The target is a 2Fe-2S iron-sulfur cluster-binding protein from Bacillaceae.

Target sequence: MKKDASARKDSFPSAPIEKKKPQKRPMKSVRPDVKNQRIVLSQKGNKYYVQPEKGKVLLDAALKQSQDVDYKCRKGTCGKCAVTVESGKDWLMPPSEREQSRLKEQVNKGVRLACQAVTR

Starting minibinder sequence: NLFRRLRYRKMLKLLEKNKDKFIKAAEEILKNNNGIITLRVGSDLFDVLEEIFGEEYDDEIADALDVLDPYKGKKMTAQEAYDLIYDFIKKNQ

Predicted complex (target, then binder):
Amino acid sequence: MKKDASARKDSFPSAPIEKKKPQKRPMKSVRPDVKNQRIVLSQKGNKYYVQPEKGKVLLDAALKQSQDVDYKCRKGTCGKCAVTVESGKDWLMPPSEREQSRLKEQVNKGVRLACQAVTR
Amino acid sequence: NLFRRLRYRKMLKLLEKNKDKFIKAAEEILKNNNGIITLRVGSDLFDVLEEIFGEEYDDEIADALDVLDPYKGKKMTAQEAYDLIYDFIKKNQ
């Protein structure tokens, strides 16, 4: 899943710009009807709203849904995909060994590596 | 700290030696993205730099690539990308 090259291509082409909500408004919240089935992430002062997709890597789901969470290595080594989970943590599998090793005590503060975290 | 600066010094030498390899790869990556800096371009350039420096430099590579963040959505040439990365590494040695 996190290694799925096809998901990367599907995430980029045209869809992200049609939402435009982030560029017009400070709030990026989605409609209330989906609030119980969403993960809210923060990264570098930005918020992202991701519908869980069972078994999918969080980063891949975010990018597919036009939530441009930052990343680099995609291997869990560089830390640039680190996000704080503001809500919806129960939609995520427990932190992996790679996440615990890279993030250490930050995991206890709700930080995850988006490129490693898997949705339930 | 001094240990981290020594790592950047080694990276600078490797980047200088491998400039042509970087430029050739970056030209292809940018061409495939209409010359526009995107998150995907940054991630693909990570792989190129990792091949040049080695996996033990992943933290420094990621920090170096942050120099491209202000240019997201804008056009950039491979030479410009090289120069920004080079300048970051040189400043940190």

All structures and binding outcomes described here are computed rather than measured.

How would you describe the impact on binding of the binder mutations p.Glu50Arg/p.Asp63Asn/p.Asp66Ile? Strongly negative, the prediction says. In the starting binder, Glu50 forms a salt bridge with target Lys75, Asp63 with target Lys80, and Asp66 with target Lys72 and Lys80. The variant cannot be placed reliably, plausibly because those lysines lose acidic partners. The starting design remains the parent sequence, the best so far and the basis for further mutations.

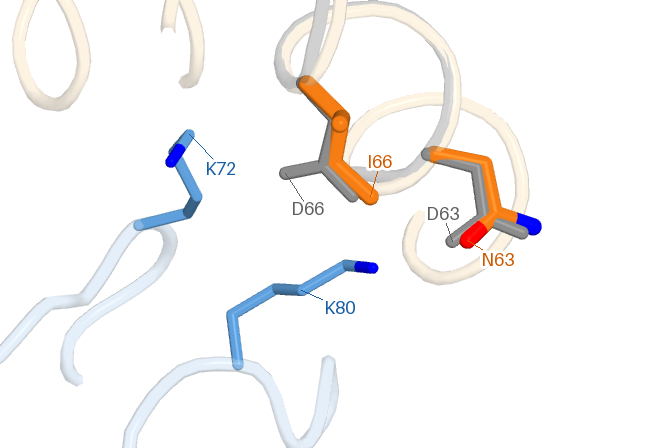
Mutations p.Asp63Asn/p.Asp66Ile are overlaid on the parent pose near target Lys72 and Lys80, with old side chains gray, new ones orange and target residues blue. In every panel, a dashed line is a polar contact in that particular model; the text counts only contacts that most of the models share.

Should p.Phe46Leu/p.Glu50Asp/p.Asp69Asn be avoided? Yes, predicted binding drops sharply. The binder's Phe46 rests against target Lys72 and Cys73, and its Asp69 pairs with target Lys44 and Lys72. No dependable complex emerges, suggesting that even conservative changes in size, reach and charge can add up.

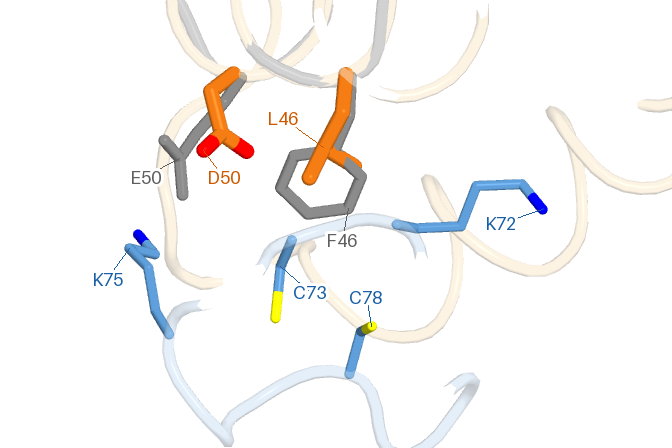
Mutations p.Phe46Leu/p.Glu50Asp are overlaid on the parent pose near target Lys72, Cys73 and Lys75.

True or false: p.Arg40Met/p.Glu50Val/p.Ala62Val would outperform the parent sequence in binding the target. False, it is predicted to underperform badly. Binder Arg40 only grazes target Tyr71, but binder Ala62 nestles against target Cys78 and Lys80. Valine may crowd that spot while position 50 loses its charge, though the variant's placement is too uncertain to tell.

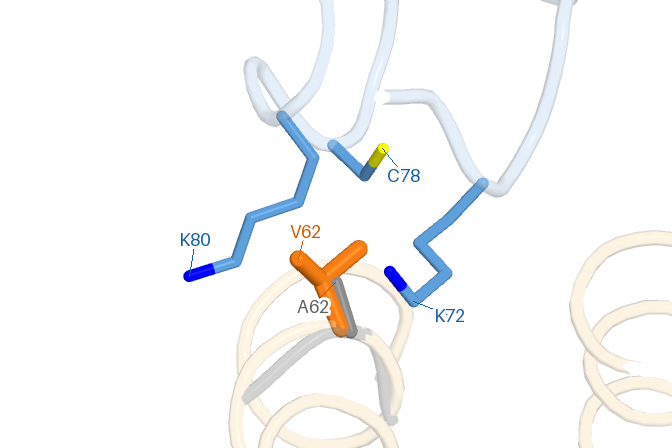
Mutation p.Ala62Val is overlaid on the parent pose near target Cys78 and Lys80.

Is p.Asp58Asn expected to increase the binder's affinity for the target? Yes, an increase is expected. In helix 3, asparagine keeps the hydrogen bond to target Thr77 but gives up the salt bridge to target Lys75. Binder Asp47 pairs with that lysine instead, which may compensate. This design becomes the parent sequence.

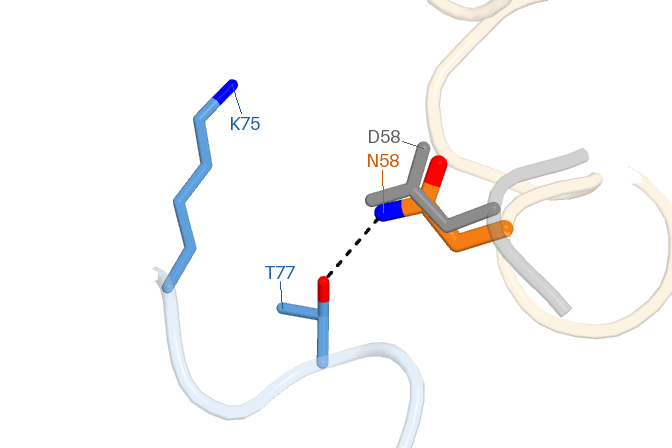
Mutation p.Asp58Asn is shown with target Lys75 and Thr77.

Imagine a binder that differs from the parent sequence only by p.Leu39Phe/p.Glu50Asp/p.Asp63His. How would its affinity compare? Far lower, as modelled, with no trustworthy pose. Binder Leu39 lies against target Asp68, Asp70 and Tyr71, where a ring may fit poorly. The other mutations could weaken pairing with target Lys75 and Lys80.

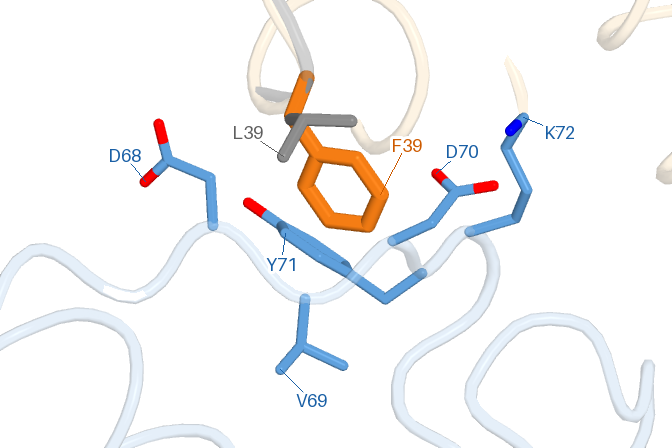
Mutation p.Leu39Phe is overlaid on the parent pose near target Asp68, Asp70 and Tyr71.

How would you describe the impact of p.Arg40Pro on binding? Negative, according to the prediction. Binder Arg40 sits near the like charge of target Arg74, whereas proline just brushes target Tyr71. Despite that relief, binder Asp69 loses its salt bridge to target Lys44. Proline lacks a backbone amide hydrogen and may distort helix 2.

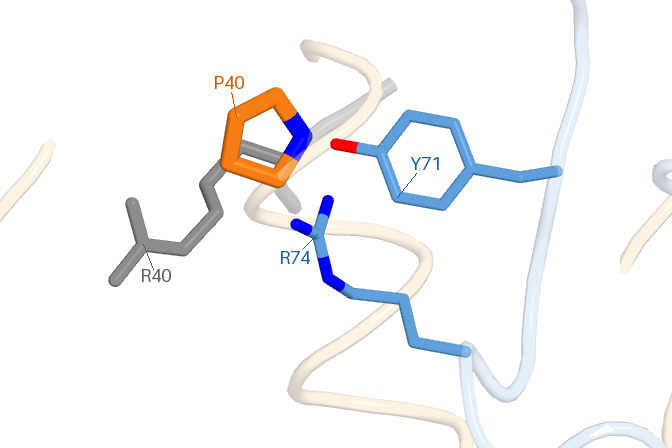
Mutation p.Arg40Pro is shown with target Tyr71 and Arg74.

Should p.Leu39Asn/p.Gly42Glu/p.Asp59Val be avoided? No, it boosts predicted binding. Binder Asn39 stays against target Tyr71 and hydrogen-bonds to target Asp68 and Asp70, which leucine's side chain cannot do. Binder Glu42 forms a salt bridge with target Lys72, which glycine hardly reached. These gains seem to outweigh the salt bridge lost between position 59 and target Arg102, although no mutation is isolated. All three carry forward.

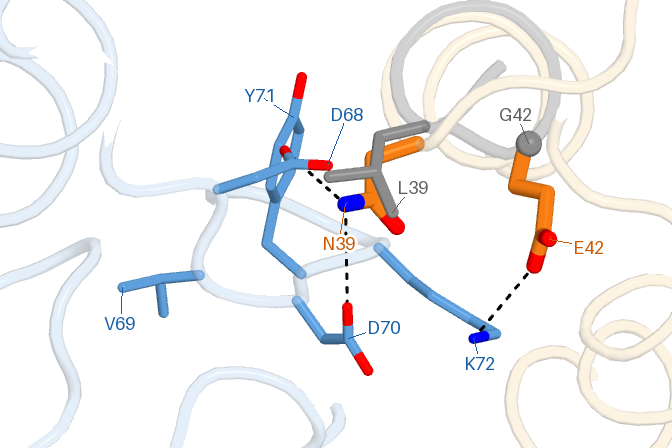
Mutations p.Leu39Asn/p.Gly42Glu are shown with target Asp68, Asp70, Tyr71 and Lys72.

True or false: p.Leu65Ala would outperform the parent sequence. False, it is expected to bind more weakly. Alanine in helix 3 still touches target Lys72, but the binder's Asn39 loses its hydrogen bond to target Asp70, and its Asp47 separates from target Lys75. Leucine's bulk may help seat the surrounding interface.

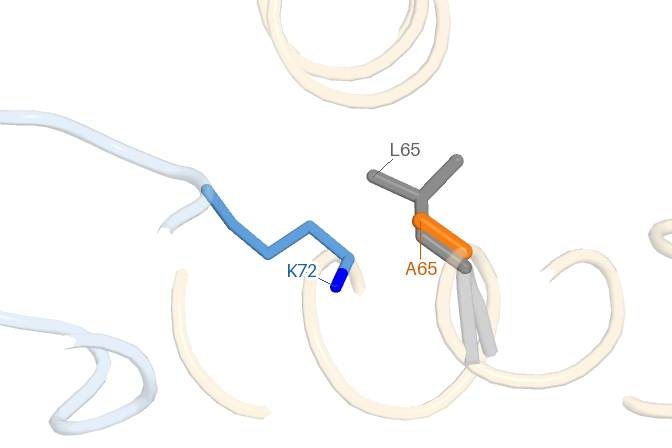
Mutation p.Leu65Ala is shown with target Lys72.

Is p.Asn39Met/p.Phe46Trp/p.Asn58Ile expected to increase affinity? No; a large decrease is expected, and the binding mode is unresolved. Methionine and isoleucine cannot reproduce the asparagines' hydrogen bonds to target Asp68, Asp70 and Thr77, and tryptophan may be too large beside target Lys72, Cys73 and Cys78.

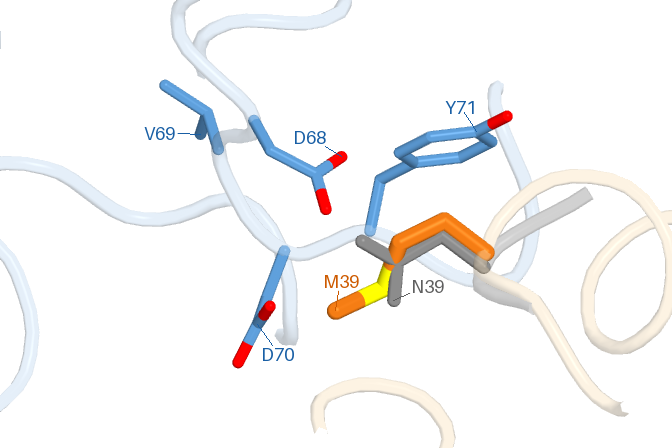
Mutation p.Asn39Met is overlaid on the parent pose near target Asp68, Asp70 and Tyr71.

Imagine the parent sequence changed only by p.Asn39Asp/p.Glu50Val/p.Asn58Asp. How would its affinity compare? Predicted affinity is much lower. The binder shifts: its Asp39 pairs with target Arg98 near target Glu97, its Asp58 leaves target Thr77 for Cys78 and Lys80, and its Val50 makes no lasting contact. Repulsion of the new Asp39 by target Asp68 and Asp70 may contribute.

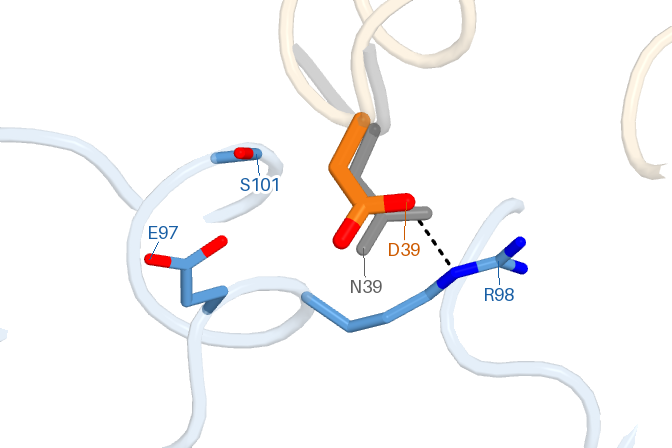
Mutation p.Asn39Asp is shown near target Glu97 and Arg98, with the parent binder overlaid on the new pose.

How would you describe the impact of p.Asp44Glu/p.Glu50Tyr/p.Ala62Tyr? Very negative for computed binding, with no credible placement. Binder Asp44 only skims target Arg74, so likelier causes are the missing acid opposite target Lys75 and a bulky ring pressed toward target Cys78 and Lys80.

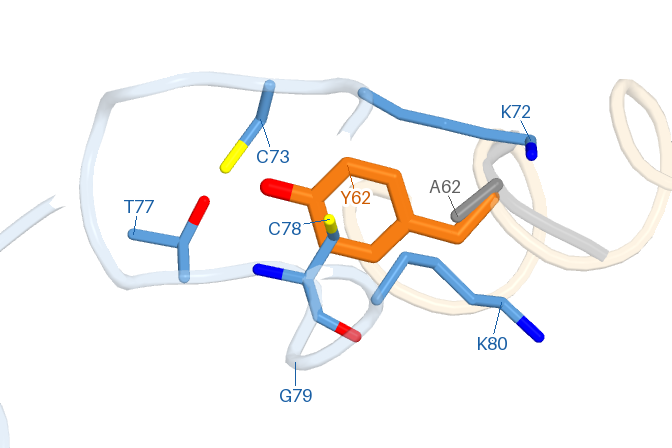
Mutation p.Ala62Tyr is overlaid on the parent pose near target Lys72, Cys78 and Lys80.

Should p.Phe3Leu/p.Asn58Asp/p.Ile89Met be avoided? No, modelled binding improves, and this becomes the parent sequence. Binder Asp58 keeps the hydrogen bond to target Thr77, settles against it, and reclaims target Lys75 from binder Asp47. Positions 3 and 89, in helices 1 and 4, have no consistent target contact before or after. Since asparagine was favored at 58 earlier, contacts alone do not explain the gain.

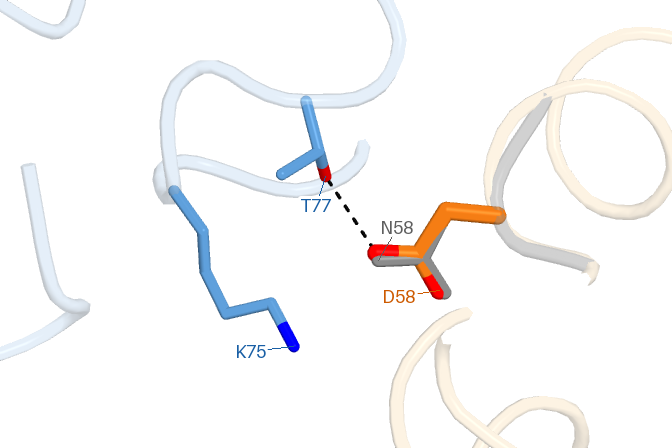
Mutation p.Asn58Asp is shown near target Lys75 and Thr77, with the parent binder overlaid on the new pose.

True or false: p.Glu50Phe/p.Asp63Ala/p.Lys72Arg would outperform the parent sequence. False, its predicted binding is far weaker. In a binder loop, Arg72 retains lysine's salt bridge to target Asp70 and adds a hydrogen bond to the backbone of target Tyr71. However, binder Phe50 touches target Lys75 without a complementary charge, and binder Ala63 releases target Lys80. The pose moves, and the losses apparently dominate.

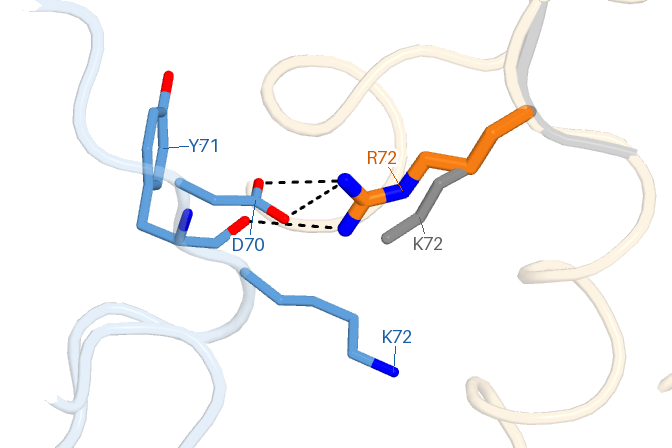
Mutation p.Lys72Arg is shown near target Asp70 and Tyr71, with the parent binder overlaid on the new pose.

Is p.Glu42Tyr/p.Asp58Gln/p.Lys72Thr expected to increase affinity? No; a steep decrease is expected. The replaced residues form salt bridges with target Lys72, Lys75 and Asp70, respectively. Every replacement is neutral, which may be why no convincing complex appears.

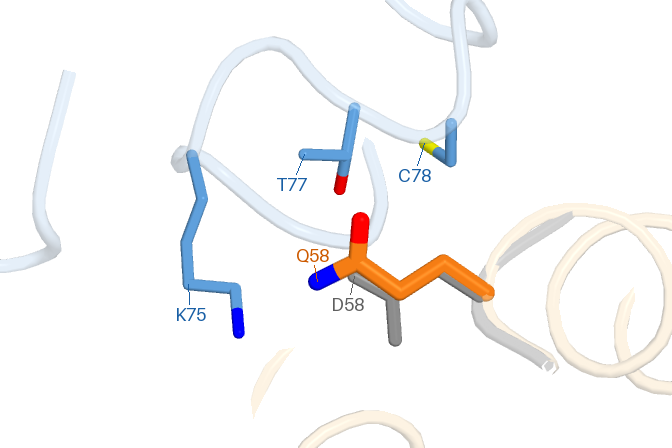
Mutation p.Asp58Gln is overlaid on the parent pose near target Lys75 and Thr77.

Imagine that p.Phe46Met is the only difference from the parent sequence. How would affinity compare? It is predicted to be lower. Methionine still lies against target Lys72 and Cys73, but binder Asn39 loses its hydrogen bond to target Asp70, and binder Asp69 approaches that like charge. The rigid ring may hold helix 2 in better register.

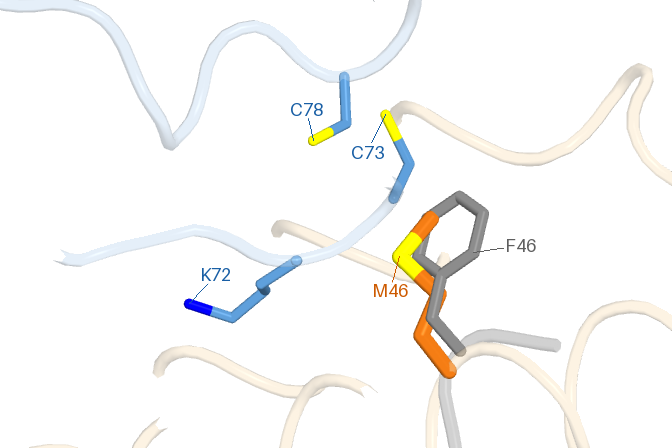
Mutation p.Phe46Met is shown with target Lys72, Cys73 and Cys78.

How would you describe the impact of p.Glu55Gln/p.Leu65Phe/p.Asp66Asn? Severely negative for predicted binding. The binder's loop residue 55 has little contact to lose, but its Phe65 scarcely meets target Lys72, and its Asn66 forfeits salt bridges to target Lys72 and Lys80. Binder Phe46 also leaves target Lys72, suggesting that the cradle around this lysine loosens.

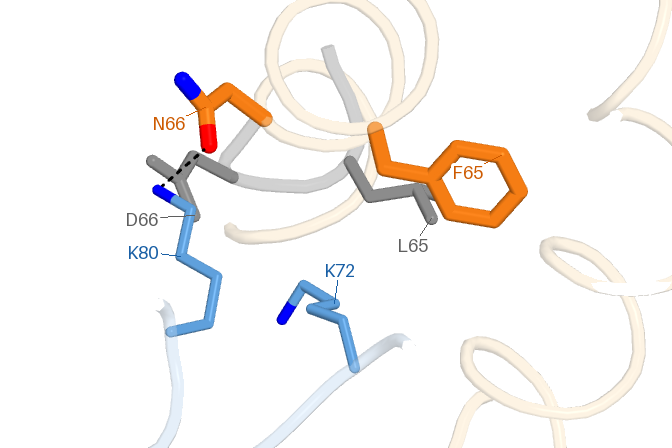
Mutations p.Leu65Phe/p.Asp66Asn are shown with target Lys72 and Lys80.

Should p.Ala62Asn/p.Asp63Val/p.Leu65Ile be avoided? Yes, computed binding falls greatly, leaving the pose uncertain. Valine cannot form a salt bridge with target Lys80, asparagine may crowd target Cys78, and isoleucine reshapes the surface facing target Lys72. Beta-branched residues could also destabilize helix 3.

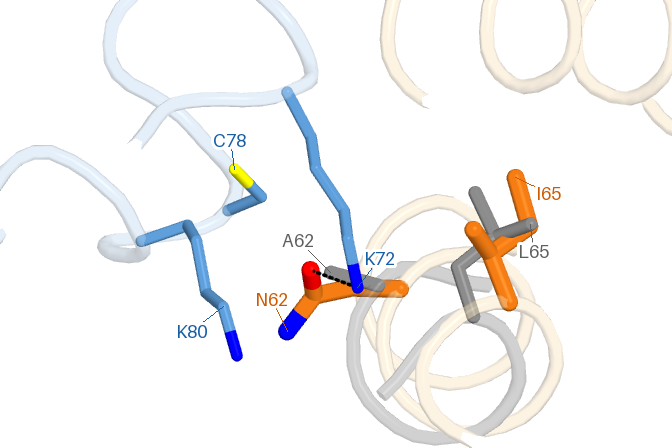
Mutations p.Ala62Asn/p.Leu65Ile are overlaid on the parent pose near target Lys72, Cys78 and Lys80.

True or false: p.Asn39Arg/p.Asp58Tyr/p.Asp63Gln would outperform the parent sequence. False, it is predicted to fall far short. The binder is displaced, and none of the new residues holds a stable target contact. Losing hydrogen bonds around target Asp68 together with salt bridges to target Lys75 and Lys80 probably unmoors both contacting helices.

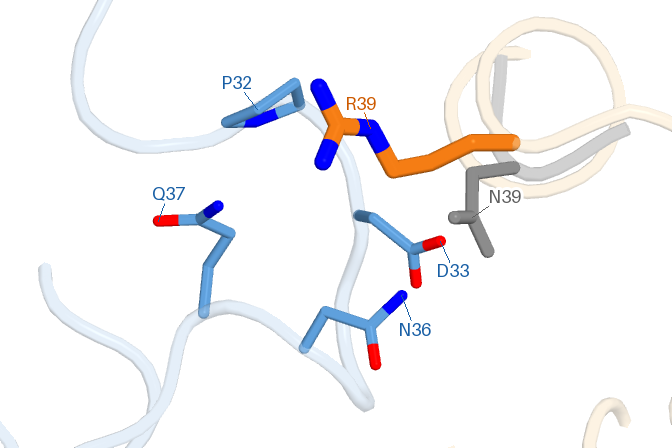
Mutation p.Asn39Arg is shown with target Pro32, Asp33, Asn36 and Gln37, with the parent binder overlaid on the new pose.

The best design overall carries p.Phe3Leu/p.Leu39Asn/p.Gly42Glu/p.Asp59Val/p.Ile89Met, with position 58 back at aspartate. It is predicted to bind far better than the starting design, through a confidently modelled interface.

Final sequence: NLLRRLRYRKMLKLLEKNKDKFIKAAEEILKNNNGIITNRVESDLFDVLEEIFGEEYDVEIADALDVLDPYKGKKMTAQEAYDLIYDFMKKNQ

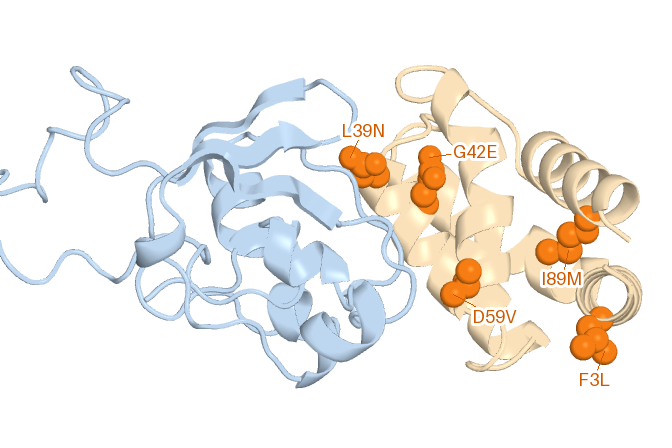
The final complex is shown with the target pale blue, the binder pale orange and side chains that differ from the start as orange spheres.

The predictions favor a binder whose helices 2 and 3 present acids to the target's lysine-rich loops. Binder Glu42, Asp66 and Asp69 surround target Lys72, with Asp69 also reaching target Lys44. Binder Asp63 and Asp66 meet target Lys80, while binder Glu50 and Asp58 meet target Lys75. Position 58 accepts aspartate or asparagine, both of which hydrogen-bond to target Thr77. Opposite the target's acidic Asp68 and Asp70, the favored design places a neutral hydrogen-bond donor, Asn39, alongside its own Lys72.

For packing, the predictions prefer phenylalanine over methionine at binder position 46 and leucine over alanine at 65, and they appear to favor a small alanine at 62. They argue against proline at 40, and against combinations that replace binder Glu50, Asp63 or Asp66, enlarge Ala62, or put charge or bulk at 39. Those combinations always change several residues at once, so each mutation's share of the loss remains uncertain.